Designing a minibinder for the bacterial protein BegalDRAFT_0223

The surface this binder covers on the UPF0250 protein BegalDRAFT_0223 runs from one side of a helix across neighboring strands and loops. It mixes aromatic and aliphatic side chains with charged and polar ones.

Target sequence: MTPDENDELFNFPCEFPIKVMGFAELGFDALVIEIVQRHCQHELHKEAISLRTSSGGKYMAVTVTFTAHSREQLDALYQELTGHQKITMVL

Starting binder, 90 residues long: SRLARLIMVLFHIKKVIKTLKKFYRKLKKTGAAKKLINSAKNAIKESEKLYRRIAKTGNPVGGYAELPAILLKNFSDSEFDQFIDFAIQQ

Predicted structure:
């Protein structure tokens, strides 16, 4: 595999949807938004955030679509999300 | 360190694959819709391919970004909802 193939997978800047899953309790969406916001240098607008409740209503997926500018930004964000006790699954 | 990042990325991917496999087995056992069973099977196959590529290249960067694409490609919105419910109850 070559470095050029990896660079071609990410045409920065690009729109990047990140979906984070956990319980649909009060504040889970705020938790996810706060983390993603700290890794973005631009304000996240409400249009960039999509909430999805499971059919049973017990959990939610928070999808944040943001502009990704570098691999380093994405890596740091995923590192923080995967290390968080309240985040069960990250897509 | 780069080694720590590689280990953590691979650990995360493997954990997601394990969750997908448990979901797949439950779907087969309970006689879920064939489409959903196939969606889970394909998500597992593609996630395992990602795992192997990262392990072979030693480059964990990008691996986080490709995993959501695999799941969104393979699951419809309703199928994904069922996976989310399952994953929370493990």
């Amino acid at each position: 595999m070559t470095p050029d193939e990896n660079d071609e997978l990410f045409n920065f800047p690009c729109e990047f949807p990140i979906k984070v899953m956990g319980f649909a309790e009060l504040g889970f969406d705020a938790l996810v938004i706060e983390i993603v916001q700290r890794h973005c240098q631009h304000e996240l607008h409400k249009e960039a955030i999509s909430l999805r409740t499971s059919s049973g209503g017990k959990y939610m997926a928070v999808t944040v679509t943001f502009t990704a500018h570098s691999r380093e930004q994405l890596d740091a964000l995923y590192q923080e999300l995967t290390g968080h006790q309240k985040i069960t699954m990250v897509l | 360190s780069r080694l720590a990042r590689l280990i953590m990325v691979l650990f995360h991917i493997k954990k997601v694959i394990k969750t997908l496999k448990k979901f797949y087995r439950k779907l087969k056992k309970t006689g879920a819709a064939k489409k959903l069973i196939n969606s889970a099977k394909n998500a597992i196959k593609e996630s395992e391919k990602l795992y192997r590529r990262i392990a072979k290249t030693g480059n964990p960067v990008g691996g986080y970004a490709e995993l959501p694409a695999i799941l969104l490609k393979n699951f419809s919105d309703s199928e994904f909802d069922q996976f989310i419910d399952f994953a929370i109850q493990q």

The target's helix presents Asp75, Tyr78, Gln79 and Thr82. Its strands offer hydrophobic residues such as Phe16, Pro17, Met21 and Leu91, alongside the positively charged Lys19 and Arg52, and a loop near the N-terminus adds Leu9 and Phe10.

All structures and binding outcomes here are computational estimates, and none has been measured. Each variant is made from the current lead, the best design up to that point, and compared with it.

Variant 1. I84V, in binder helix 4, leaves the prediction about where it was. The substitution trims a hydrophobic side chain by one carbon, but neither version of the binder can be placed reliably on the target, so there are no contacts to compare. The starting design remains the current lead.

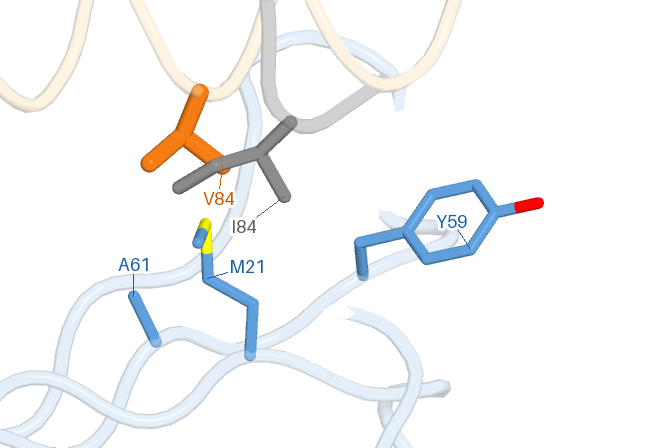
The I84V substitution, with the old side chain in gray, the new one in orange, and target Met21, Tyr59 and Ala61 in blue. Here and below, any dashes link polar atoms that lie close in one sampled model; some don't hold up in repeat predictions, and the text doesn't count them.

Variant 2. G62N, in a binder loop, comes out roughly level in the prediction. Asparagine adds an amide capable of hydrogen bonding, but it finds no lasting partner on the target. Glycine stays.

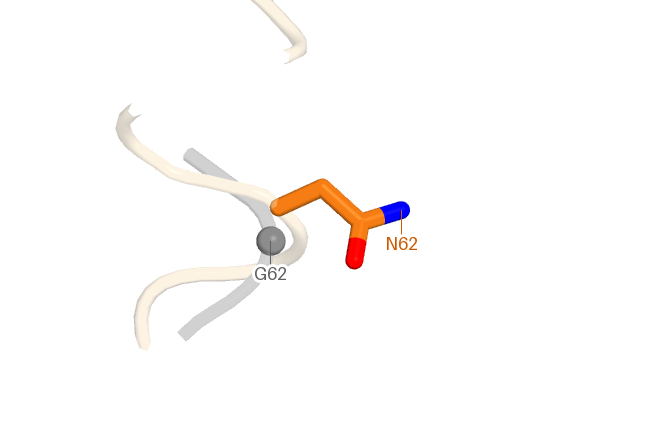
G62N, with the old binder laid onto the new pose and no target residue close enough to draw.

Variant 3. With S78E in helix 4, the modelled interaction is essentially unchanged. Glutamate brings more reach than serine and a negative charge, yet it makes no consistent contact with the target and is not kept.

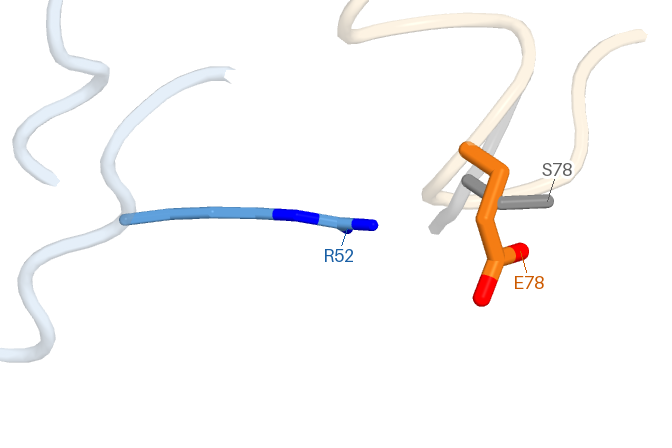
S78E, shown with target Arg52.

Variant 4. L72Y, in helix 3, comes out far ahead in the prediction. Where the leucine version had no reliable placement, binder Tyr72 rests against target Pro17 and hydrogen bonds to its backbone. Aromatic rings pack well against proline, which may help the binder settle at this site. This variant becomes the current lead.

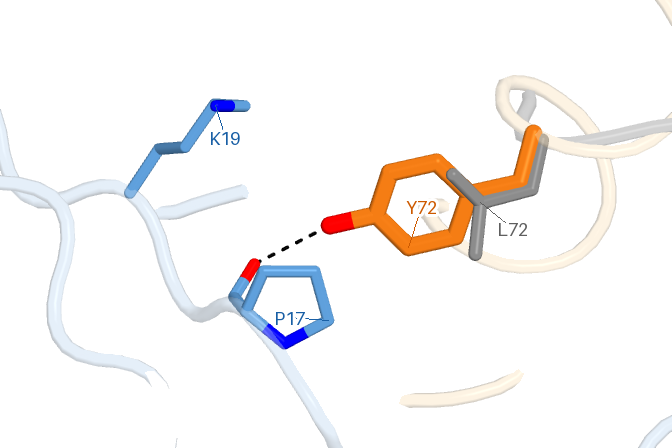
L72Y with target Pro17 and Lys19, the old binder laid onto the new pose.

Variant 5. H12L, in helix 1, is predicted to destabilize the complex severely. Binder His12 only grazes target Thr82 and Val90, whereas leucine packs against Tyr78 and Val90, with the binder in a different pose. Closer hydrophobic packing at one position apparently comes at the expense of the overall arrangement, and histidine is retained.

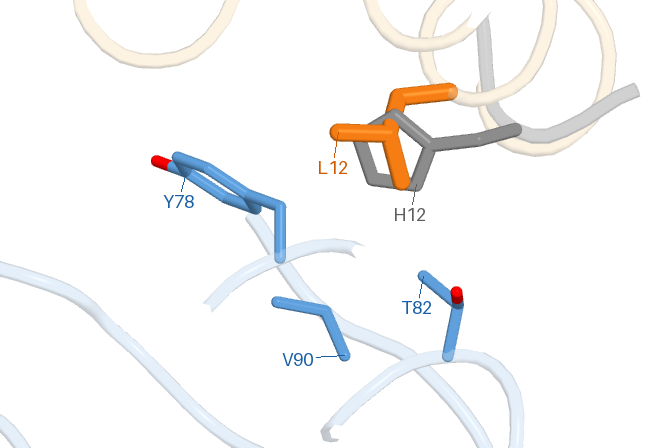
H12L among target Tyr78, Thr82 and Val90.

Variant 6. A65D and P68K, both in helix 3, make the modelled interaction much weaker. In the current lead, binder Ala65 sits against target Phe10 and Leu74, and binder Pro68 against target Phe16 and Leu91. The new aspartate merely brushes Phe10, the lysine brushes Pro17, and the binder docks differently. Charges probably suit this hydrophobic patch poorly, though the effects of the two cannot be separated here. Both are dropped.

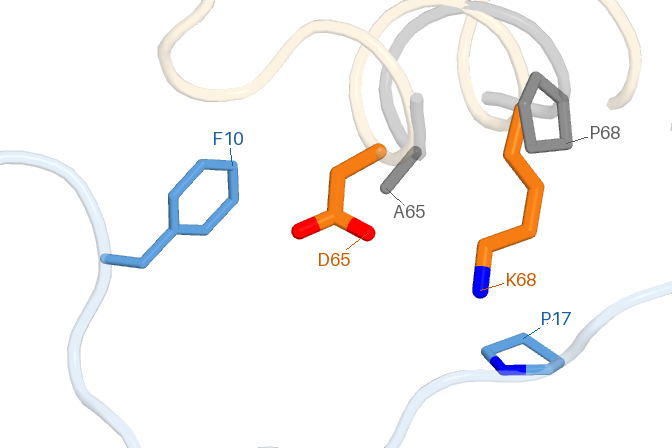
A65D and P68K with target Phe10 and Pro17, the old binder laid onto the new pose.

Variant 7. Y72R falls far behind in the prediction. The tyrosine's packing and hydrogen bond with target Pro17 disappear, arginine finds no stable contact in their place, and the pose changes. A long side chain that can donate hydrogen bonds seems to be no substitute for the ring, so Tyr72 stays.

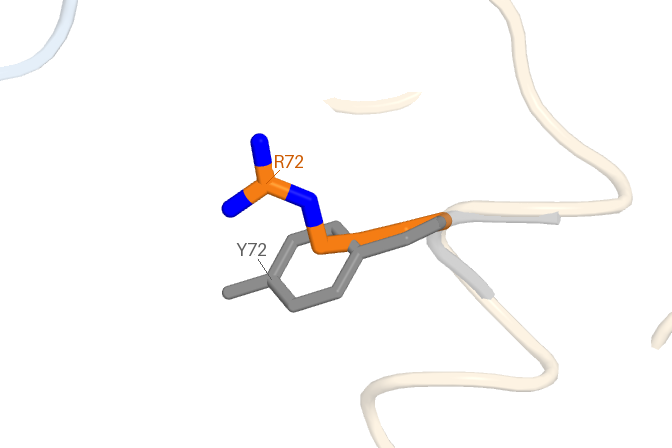
Y72R, with the old binder overlaid on the new pose and no target residue near enough to show.

Variant 8. A65K is predicted to destabilize the complex greatly. The alanine's fit against target Phe10 and Leu74 gives way to glancing contact with Phe10 and Phe16. The binder shifts and gains contacts, including a salt bridge from its Asp77 to target Arg52. However, binder Lys15 loses target Thr88 and Met89, and the backbone of binder Gly62 loses its hydrogen bond to target Asp75. The position likely needs something small and uncharged, and alanine is kept.

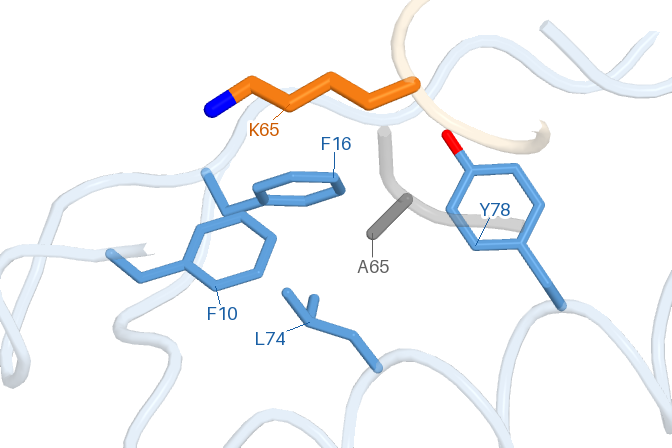
A65K with target Phe10, Phe16, Leu74 and Tyr78.

Variant 9. F83D, in helix 4, sharply weakens the modelled interaction. Binder Phe83 lies against target Leu91, while aspartate has no steady partner. Nearby contacts rearrange: binder Phe80 takes up Leu91 and binder Asp81 forms a salt bridge with target Lys19, but binder Ile84 and Ile88 lose target Lys19 and Ser54, respectively. The gains apparently cannot replace the ring's hydrophobic packing, and the variant is set aside.

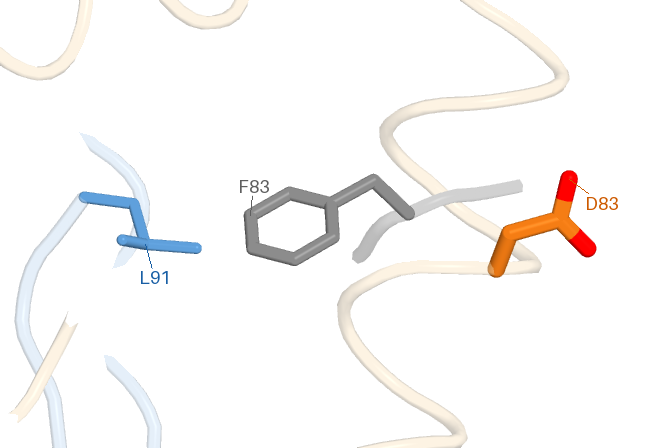
F83D beside target Leu91.

Variant 10. E66Q and K73F, in helix 3, together make little difference to the prediction. Binder Glu66 touches target Asn6 and forms a salt bridge with Arg71, whereas glutamine hydrogen bonds to target Asp7. Binder Lys73 has no regular contact, but phenylalanine reaches target Met1 and Pro3, and binder Ile70 also meets Pro3. Gains and losses may cancel, or these contacts may count for little. Neither substitution is carried forward.

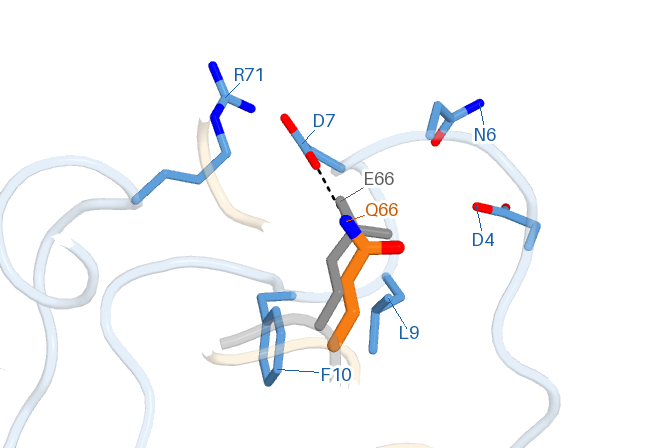
E66Q with target residues including Asn6, Asp7 and Arg71.

Variant 11. Y72F finishes about even with the current lead in the prediction. Lacking the hydroxyl, phenylalanine loses the hydrogen bond to target Pro17 but packs against both Pro17 and Phe16. Meanwhile, binder Ile84 and Ala87 replace Ile88 against target Met21. Taken with the leucine and arginine results, this suggests that the aromatic ring is what matters at position 72. The current lead keeps tyrosine.

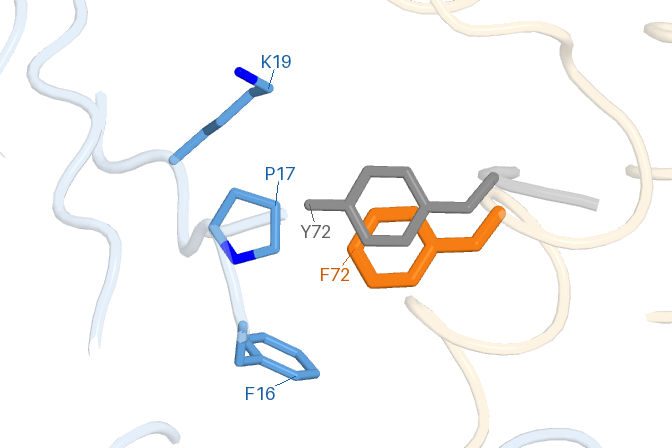
Y72F with target Phe16, Pro17 and Lys19.

Variant 12. I84S is predicted to stabilize the complex. Serine touches target Lys19 just as isoleucine does, while binder Ala87 gains contact with target Met21 and binder Asp81 loses contact with target Arg52. A small polar side chain may sit more comfortably beside the lysine and let helix 4 settle, although the contacts do not establish this. The substitution joins L72Y in the current lead.

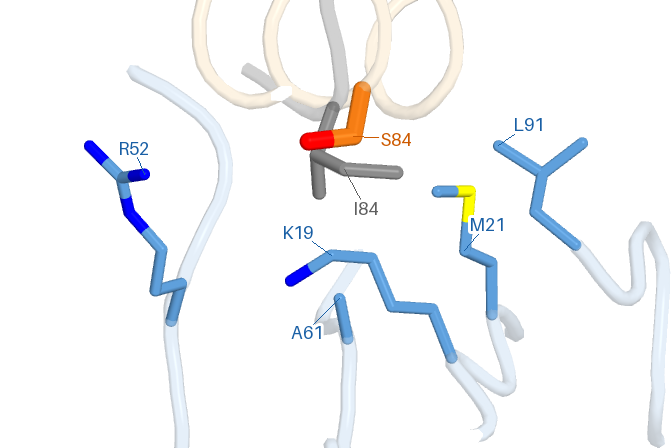
I84S with target Lys19, Met21, Arg52, Ala61 and Leu91.

Variant 13. Y64K, in helix 3, comes out far behind in the prediction. Binder Tyr64 lies along the target helix, across Asp75, Tyr78, Gln79 and Thr82. Lysine still reaches Tyr78 and Gln79 and hydrogen bonds to Thr82, but no longer covers Asp75. New contacts with target Met89, Val90 and Leu91 elsewhere do not compensate. A thin, flexible chain probably fits this surface less well than a broad ring, and tyrosine stays.

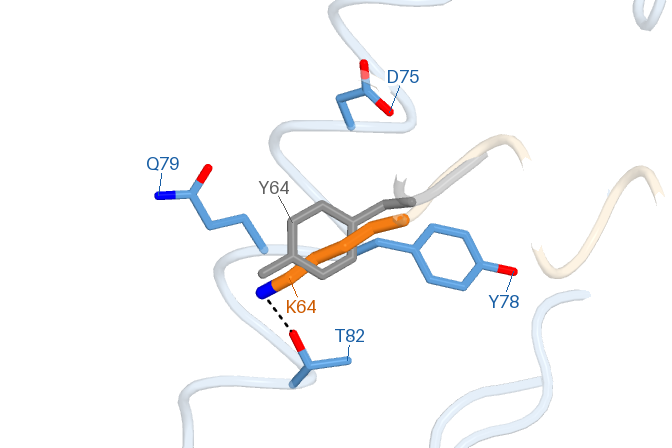
Y64K with target Asp75, Tyr78, Gln79 and Thr82.

Variant 14. F83D, now made alongside Ser84, again leaves the modelled interaction much weaker. Position 83 loses target Leu91, and this time the pose shifts. Binder Pro68 and Leu71 pick up Leu91, while binder His12, Ala69 and Gln89 lose their packing against target Thr82, Leu9 and Ser54, respectively. A large setback in both backgrounds argues that the phenylalanine helps seat the binder, and it is retained.

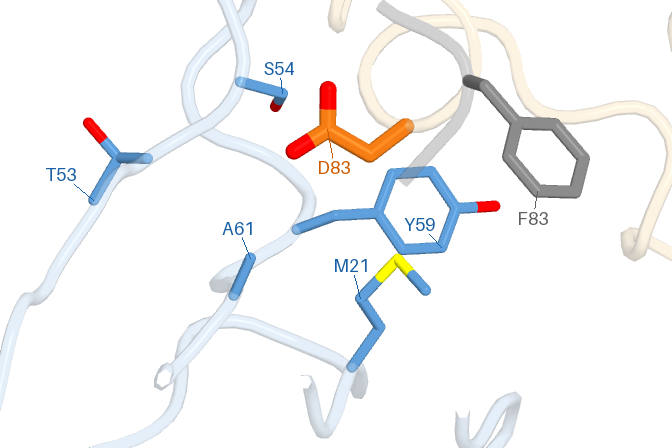
F83D with target Met21, Thr53, Ser54, Tyr59 and Ala61, the old binder laid onto the new pose.

Variant 15. With R52K in helix 2 and I88L in helix 4, the modelled interaction gets stronger. Binder position 52 has no persistent target contact as either arginine or lysine. Binder Leu88 keeps the isoleucine's contacts with target Met21, Ser54, Tyr59 and Ala61 and extends to target Arg52 and Met60. Elsewhere, binder Tyr72 lets go of target Pro17. Leucine's different branching plausibly fits the strands better, but neither substitution is tested alone. Both enter the current lead.

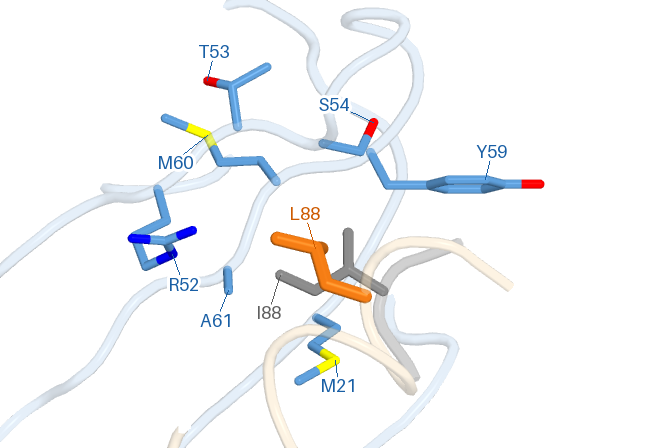
I88L with target residues including Met21, Arg52, Ser54, Tyr59, Met60 and Ala61.

Variant 16. E66D has no clear effect on predicted stability. In the current lead, binder Glu66 only skims target Asn6 and Arg71, and the shorter aspartate forms a salt bridge with Arg71. Binder Arg53 also ends up near that target arginine, so repulsion may offset the gain. Glutamate stays.

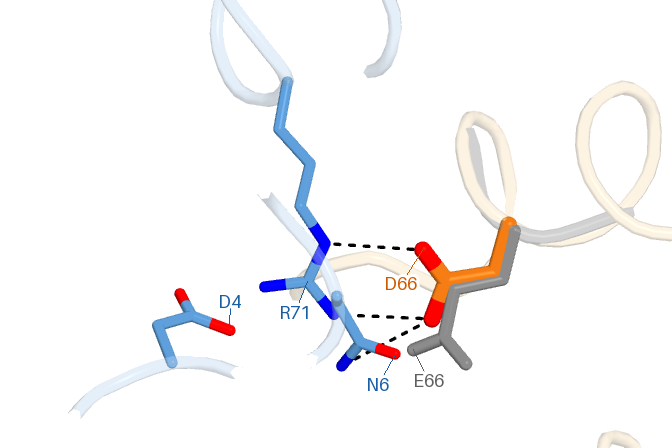
E66D with target Asp4, Asn6 and Arg71.

Variant 17. Y64Q in helix 3 and F80N in helix 4 together come out behind in the prediction. Binder Gln64 preserves the hydrogen bonds to target Asp75 and Thr82, but the tyrosine's broad packing shrinks to target Tyr78 alone. Binder Phe80 leans on target Lys19, which asparagine hardly reaches. Binder Tyr72 also loses target Phe10 and Phe16, while gains include a salt bridge from binder Asp81 to Lys19. Lost aromatic packing is a likely cause, though it cannot be pinned on either substitution. Neither is kept.

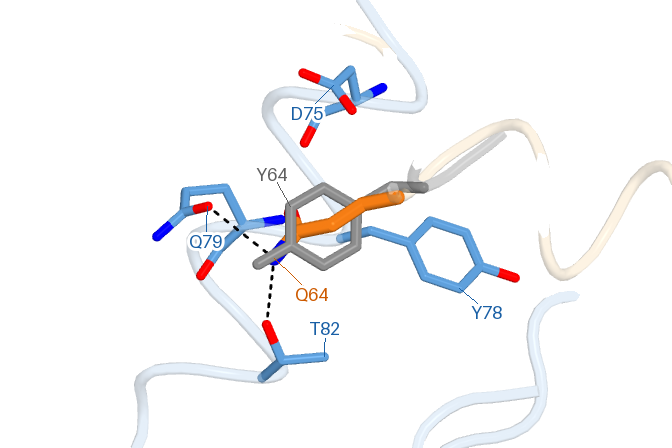
Y64Q with target Asp75, Tyr78, Gln79 and Thr82.

The best design overall is variant 15, which carries R52K, L72Y, I84S and I88L. It comes out far ahead of the start in the prediction, and its interface is modelled with confidence.

Final sequence: SRLARLIMVLFHIKKVIKTLKKFYRKLKKTGAAKKLINSAKNAIKESEKLYKRIAKTGNPVGGYAELPAILYKNFSDSEFDQFSDFALQQ

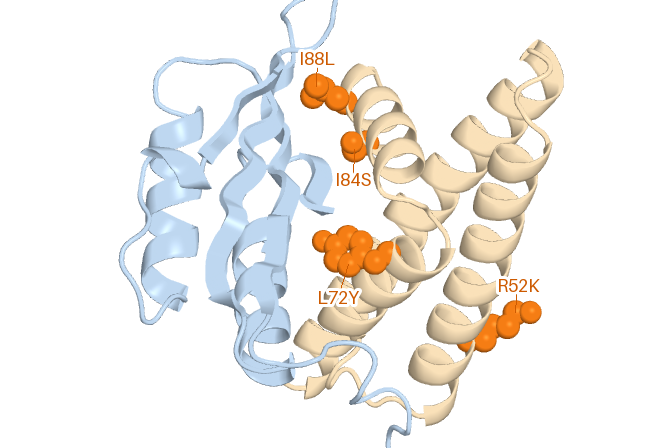
The whole final complex, with the target in pale blue, the binder in pale orange, and side chains that differ from the start as orange spheres.

Against this target, the predictions favor a binder built around aromatic and hydrophobic packing from helices 3 and 4. Binder position 72 does best with a ring, either tyrosine or phenylalanine, near target Phe10, Phe16 and Pro17. Position 64 favors a tyrosine spread along the target helix, and position 83 a phenylalanine against target Leu91. Compact, nonpolar Ala65 and Pro68 fit the patch around target Phe10, while the backbones of binder residues 62, 64 and 65 hydrogen bond to target Asp75.

Over the strands, the predictions favor a small serine at binder position 84 beside target Lys19, and probably leucine at 88 against target Met21 and Tyr59. Polar contacts complete that end, with binder Asp85 paired with target Arg52 and binder Gln89 hydrogen bonded to target Ser55. In helix 1, histidine at 12 is much preferred to leucine.

The changes to avoid are charged side chains at binder positions 64, 65, 72 and 83, where every one tried brings a large predicted loss. Position 66 is more tolerant, and a new salt bridge, there or elsewhere, is not in itself a sign of stronger predicted binding.